# Editing a nanobody against the immunity protein Imm1

The nanobody covered a surface of Imm1, an immunity protein from Pirellulaceae, built mostly from strands, where aromatic side chains lay among acidic and other polar ones. All structures and effects on binding described here were computed, and none was measured.

Target sequence, possibly one domain of the protein: MLKLQSIQDFHDVSDASELAGLLERLIAPDGTGAFWLHRDGECELALFLNGRRAAVYRSTDGSWSSTPHASDDDCEQFRLENGQIDDFPLSQCVPTADGIAAFLATARTGQLSGNIAWD

Starting nanobody: QVQLQESGGGLVQAGGSLRLSCAASGGKISIRSVAWFRQAPGKAREFAAGIITFLNKTDYEDSVKGRFTISRDNAKNTMYLQMNSLKPEDTAVYYCAADRKKYPTAISPEDYYDYWGKGTQVTVSS

Co-folded model of the target and the binder:
Amino acid sequence: MLKLQSIQDFHDVSDASELAGLLERLIAPDGTGAFWLHRDGECELALFLNGRRAAVYRSTDGSWSSTPHASDDDCEQFRLENGQIDDFPLSQCVPTADGIAAFLATARTGQLSGNIAWD
Amino acid sequence: QVQLQESGGGLVQAGGSLRLSCAASGGKISIRSVAWFRQAPGKAREFAAGIITFLNKTDYEDSVKGRFTISRDNAKNTMYLQMNSLKPEDTAVYYCAADRKKYPTAISPEDYYDYWGKGTQVTVSS
Repeated sequence: MLKLQSIQDFHDVSDASELAGLLERLIAPDGTGAFWLHRDGECELALFLNGRRAAVYRSTDGSWSSTPHASDDDCEQFRLENGQIDDFPLSQCVPTADGIAAFLATARTGQLSGNIAWD
Repeated sequence: QVQLQESGGGLVQAGGSLRLSCAASGGKISIRSVAWFRQAPGKAREFAAGIITFLNKTDYEDSVKGRFTISRDNAKNTMYLQMNSLKPEDTAVYYCAADRKKYPTAISPEDYYDYWGKGTQVTVSS
């Protein structure tokens, strides 16, 4: 059972091909959002968007999206559930479009996407 | 750079409640996981509760499940351990532990965590 969790709701998904259209509807007009993909009740992949950048995390093996030469100390802020704001370092952030594509490709294939570095 | 300060410990009667706080300071990077460990007199320090902050994923040692709740304040600088239905066997020094690693976990051995508080005593009388 595949489900996409947004900040306030869960959405049933028949297969990963539906995720692109669902994200398009759920991402806020300012480009923000936070999403957790669950398979059989376990979160496997997360996407965080702050309108400027994306961060992607695969919880099954602990892999993060990566920009290898970006700062580990400078951060972007991301709004998560319940109004929580988390800082992710620039080295874990990628351009928004690249992060969305990485999330979708990884969800579809089960393998880390080739369009970004992962760490 | 990350500094942790526990508070909220004390003496309480069995069946009572306490809320421990772990205030984090220093560094700009969010803490990725927090755990509470406890050390009873004459015993090894043991995991009690943990959380992966950005997943809001929690885990608990079996003897505290249903009684203890780890949570994060709306401000991200403070984590809590709510302890209800306390028993004399919960008597221990409670330590907050945290890390900023890229690969967090909700439950890990104590040598995983980079930052530790000094501990706060919880004593549960019968």

Residues are numbered sequentially along each chain, without an antibody numbering scheme. Each mutant was built on the best design so far, called the baseline.

## R32K/L55G/Y103H

Binder R32 touched target W64 and Q92, L55 lay against target Y57, and Y103 met target G62 and D119. Predicted recognition was poorer than in the baseline. No reliable pose emerged, so new contacts were unknown, but glycine probably forfeited leucine's hydrophobic packing.

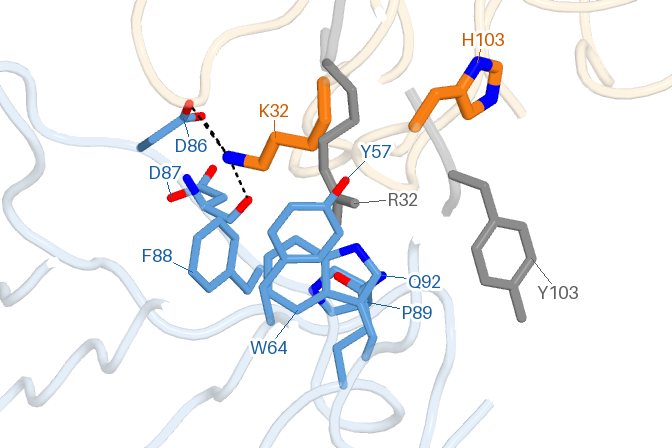
R32K and Y103H near target W64 and Q92, with old side chains gray, new ones orange and target residues blue. The close-ups each come from a single predicted structure, whose polar contacts are dashed; some don't hold up in repeat predictions, and the text doesn't count them.

## R32I/F54L/P104L

Binder R32 hydrogen-bonded to target Q92, F54 nestled among target F48, Y57, W64 and F88, and P104 grazed target Y57. Predicted affinity went down. The mutant could not be placed confidently; leucine may have filled the aromatic cluster less well than a flat ring.

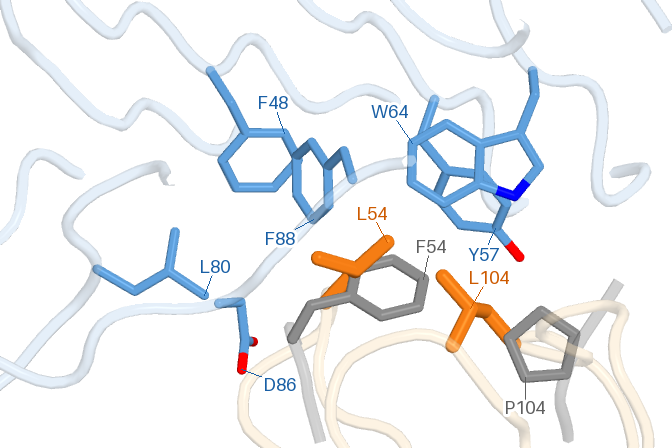
F54L and P104L near target F48, Y57 and W64.

## S30T/F54Y

Binder S30 hydrogen-bonded to the backbone of target D87, while F54 occupied the aromatic cluster. Against the baseline, this mutant ranked lower for predicted binding. Its placement was uncertain. Tyrosine kept the ring, but its hydroxyl may have been costly to bury.

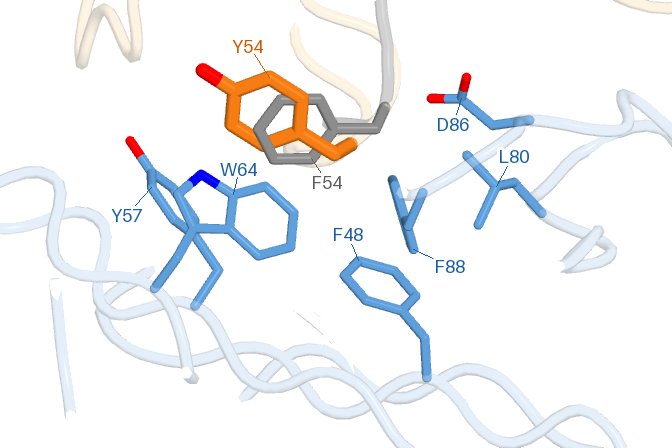
F54Y near target F48, Y57 and F88.

## F54L/Y103H

Two binder rings were replaced: F54 in the cluster, and Y103, which hydrogen-bonded to the side chain and backbone of target D119. Modelled recognition was poorer, with no dependable pose. Smaller side chains plausibly left gaps, although neither edit was tested alone.

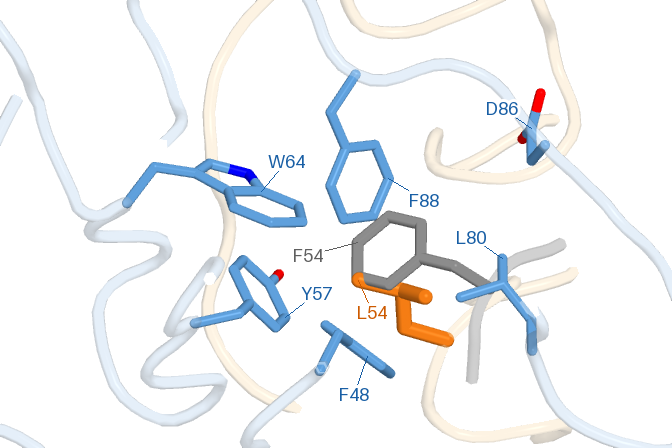
F54L near target F48, W64 and F88.

## F54D/N56Y/Y103T

Binder N56, which rested against and hydrogen-bonded to target E81, changed along with the same two rings. Predicted affinity fell, and the contacts were unresolved. Aspartate was a likely liability, since burying a charge among aromatics strips away its water with little compensation.

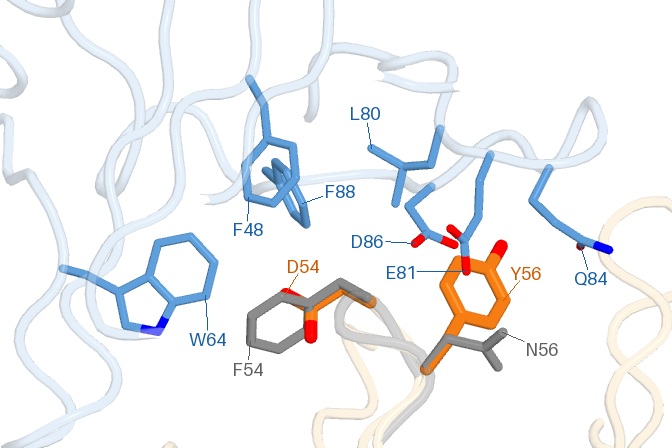
F54D and N56Y, overlaid on the baseline pose, near target F48, W64 and E81.

## F54M/K102F

Besides F54 in the cluster, this mutant altered binder K102, whose backbone hydrogen-bonded to target W64 and whose side chain formed a salt bridge with target D119. It ranked lower for computed binding and lacked a convincing pose. Losing the charge pair, or exchanging a rigid ring for flexible methionine, could have been responsible.

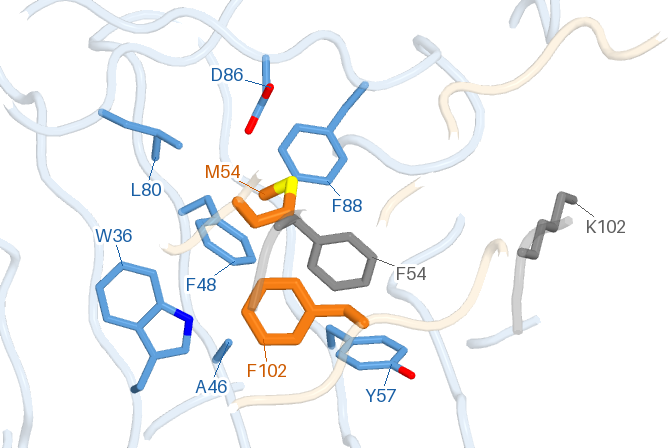
F54M and K102F near target F48, Y57 and F88.

## R32Y/L55F

Binder R32 leaned on target W64 and hydrogen-bonded to target Q92, while L55 touched target Y57. Predicted recognition was weaker than the baseline's. No trustworthy arrangement appeared. Even beside an aromatic surface, the added rings may have had unsuitable shapes.

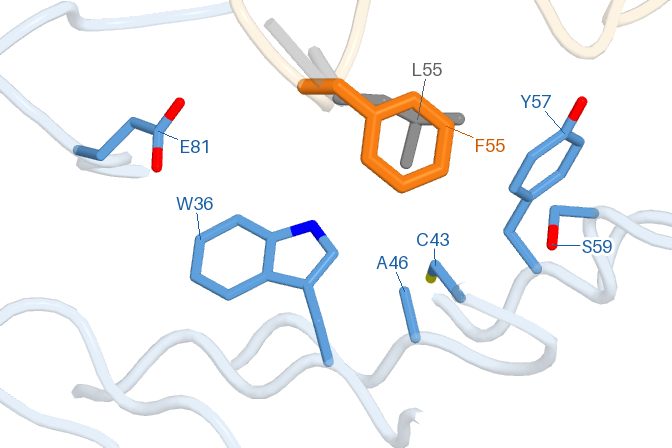
L55F near target W36, Y57 and S59.

## F54Y/L55F

The binder neighbours F54 and L55 both contacted target Y57. Expected affinity dropped when both were enlarged. The pose was unsettled, leaving crowding around that shared partner as one possible explanation.

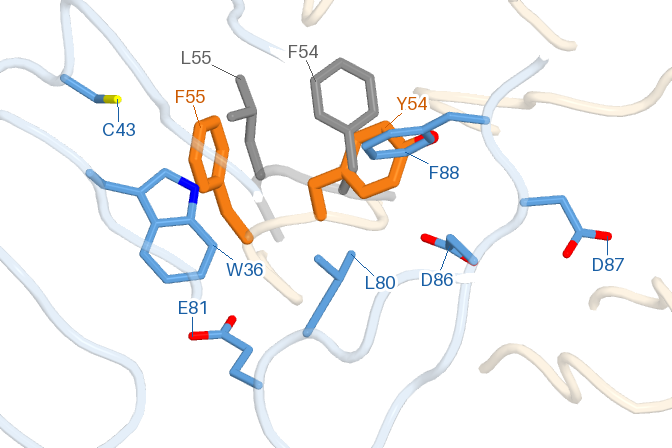
F54Y and L55F near target W36, L80 and F88.

## I29L/F54S/K102L

Binder I29 lay against target D73 and C75, F54 sat in the cluster, and K102 paired with target D119. The mutant ranked below the baseline for predicted binding, without a reliable pose. Small, polar serine probably could not replace the ring, and leucine could not form the salt bridge.

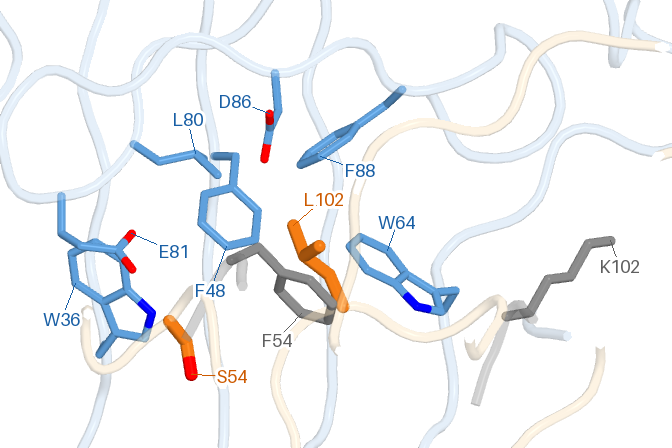
F54S and K102L near target F48, W64 and F88.

## N56L/Y103N/P109S

Binder N56 hydrogen-bonded to target E81, Y103 engaged target G62 and D119, and P109 had no lasting contact. Predicted recognition improved, and this mutant replaced the starting design as the baseline.

Binder L56 lay against target W36 and E81. N103 gave up target D119 but stayed against target G62 and hydrogen-bonded to its backbone. Packing against target W64 was gained by binder K102 and lost by binder R32. Leucine's hydrophobic contact with tryptophan and the new hydrogen bond plausibly helped, though their contributions could not be separated.

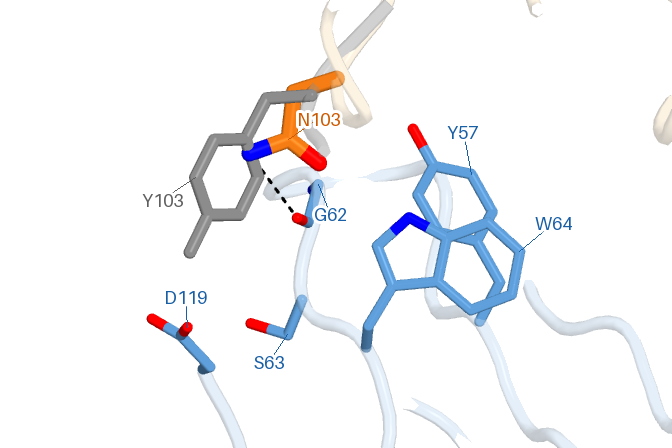
Y103N near target G62, W64 and D119.

## K28V/I29G/D99S

In the new baseline, binder K28 only brushed target D87, and neither I29 nor D99 held a steady contact. Predicted affinity rose sharply, and all three edits were carried forward.

Binder G29 made a backbone-to-backbone hydrogen bond with target D87, while V28 and S99 had no stable partners. Binder R32 released target Q92 and bonded to the backbone of target D87, as S30 lost its bond there. The backbone of binder T53 gained a bond to target Q84, and F54 lost its packing with target F88. Glycine's flexibility may have let the loop settle against the target strand, though the other edits could also have reshaped the binder.

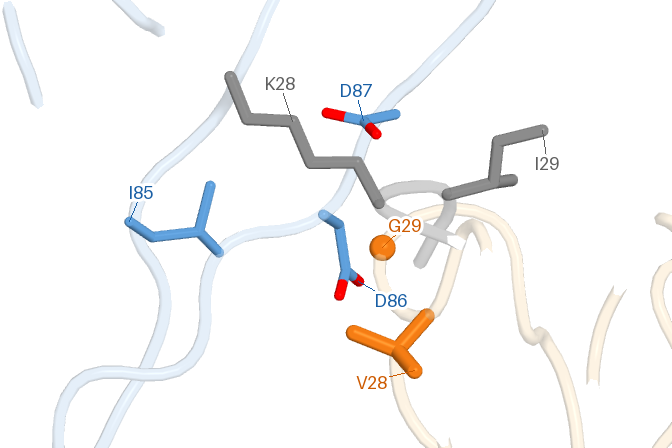
I29G and K28V near target I85, D86 and D87, with the old binder overlaid on the new pose.

## S30H/F54I/L55Q

Binder S30 now only skimmed target D87. F54 pressed against target F48, Y57 and W64, its backbone bonded to target W36, and L55 touched target Y57. The mutant ranked far lower for predicted binding and could not be positioned reliably. Branched isoleucine and polar glutamine probably suited the aromatic patch poorly.

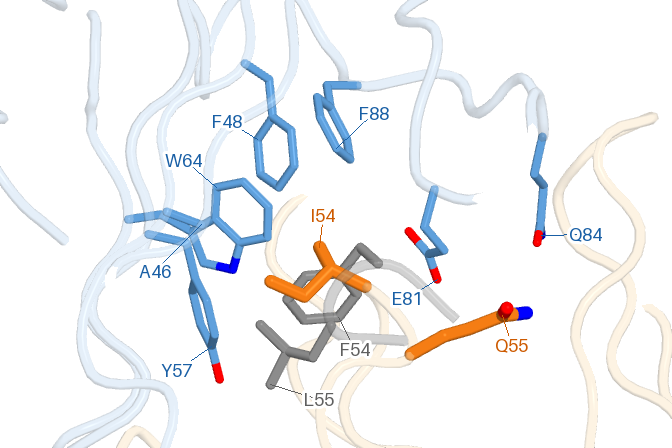
F54I and L55Q near target F48, Y57 and W64.

## G29N/F54M

Binder G29 held the backbone bond to target D87, and F54 filled the cluster. Modelled recognition was much poorer, with no credible pose. Asparagine may have disfavoured the loop shape that glycine allowed, while methionine again lacked a flat aromatic face.

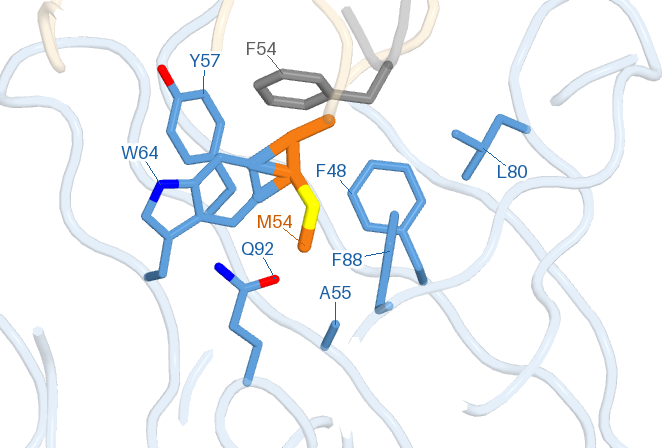
F54M near target F48, Y57 and W64.

## T53S/L55G/L56K

Binder T53 bonded through its backbone to target Q84, L55 touched target Y57, and L56 met target W36 and E81. Predicted affinity fell steeply, and new contacts could not be assigned. Removing both leucines probably cost hydrophobic packing that lysine could not repay, even near a glutamate.

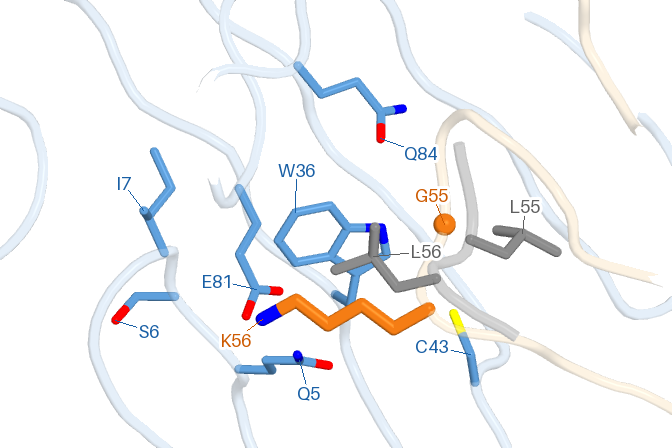
L56K and L55G, overlaid on the baseline pose, near target W36 and E81.

## R32M/L55Y/P104D

Binder R32 bonded to the backbone of target D87 and rested on target F88. L55 contacted target Y57, which P104 grazed. This mutant ranked far below the baseline for computed binding, its pose undetermined. Methionine could not donate arginine's hydrogen bond, and tyrosine's bulk or aspartate's charge may have added to the cost.

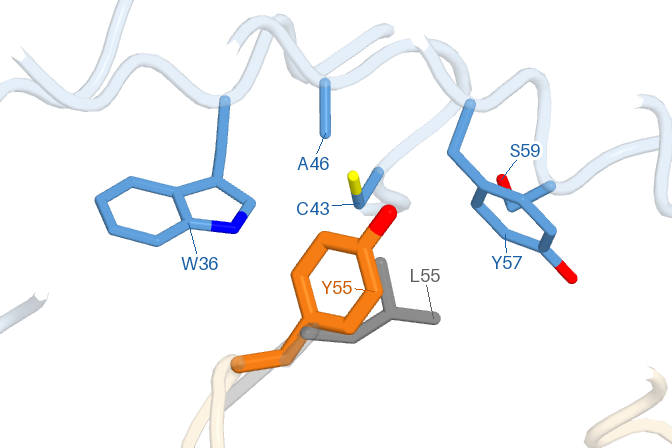
L55Y, overlaid on the baseline pose, near target W36 and Y57.

## V34L/A106D

Neither binder V34 nor A106 touched the target consistently. Predicted recognition improved, and both edits joined the baseline. L34 and D106 made no steady contact either, so the contacts did not explain the gain.

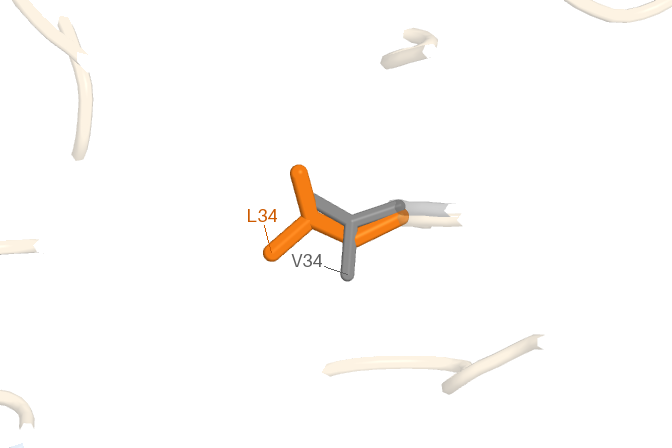
V34L, with no target residue close enough to be drawn.

## G29N/L55P/L56R

Binder G29 bonded to target D87, while L55 and L56 lay against target Y57 and W36, respectively. Expected affinity dropped greatly, and no secure pose was found. Proline may have distorted its loop, while asparagine and arginine possibly disturbed the backbone pairing and hydrophobic contact.

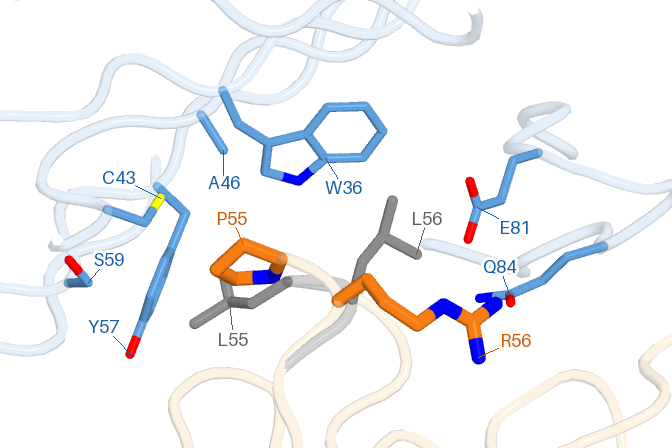
L56R and L55P, overlaid on the baseline pose, near target W36, Y57 and E81.

## What the predictions favored

The best design carried K28V/I29G/V34L/N56L/D99S/Y103N/A106D/P109S. It ranked far above the start for predicted binding, with a confidently modelled interface.

Final nanobody: QVQLQESGGGLVQAGGSLRLSCAASGGVGSIRSLAWFRQAPGKAREFAAGIITFLLKTDYEDSVKGRFTISRDNAKNTMYLQMNSLKPEDTAVYYCAASRKKNPTDISSEDYYDYWGKGTQVTVSS

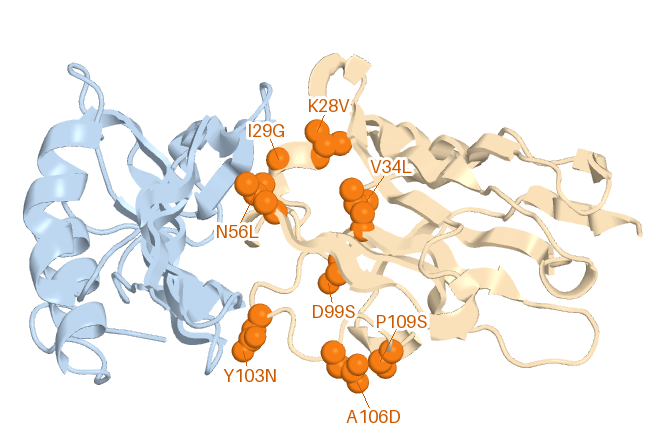
The final complex, with the target pale blue, the binder pale orange and side chains that differ from the start as orange spheres.

The predictions favored a hydrophobic centre in the binder's CDR2 loop: phenylalanine at 54 against target F48, Y57 and W64, and leucines at 55 and 56 against target Y57 and W36.

Polar contacts surrounded it. Binder G29 and R32 held the backbone of target D87, with the arginine also resting on target F88. Binder T53, R72 and N74 engaged target Q84, the last two from the framework. Binder K102 met target W64 and offered a positive charge to target D119, and the small amide N103 bonded to target G62.

The changes to avoid, on these predictions, were replacing binder R32, F54, L55 or K102, even conservatively, putting a positive charge at 56, and exchanging glycine for asparagine at 29. Every mutant combined several edits, so these preferences for individual positions remained inferences.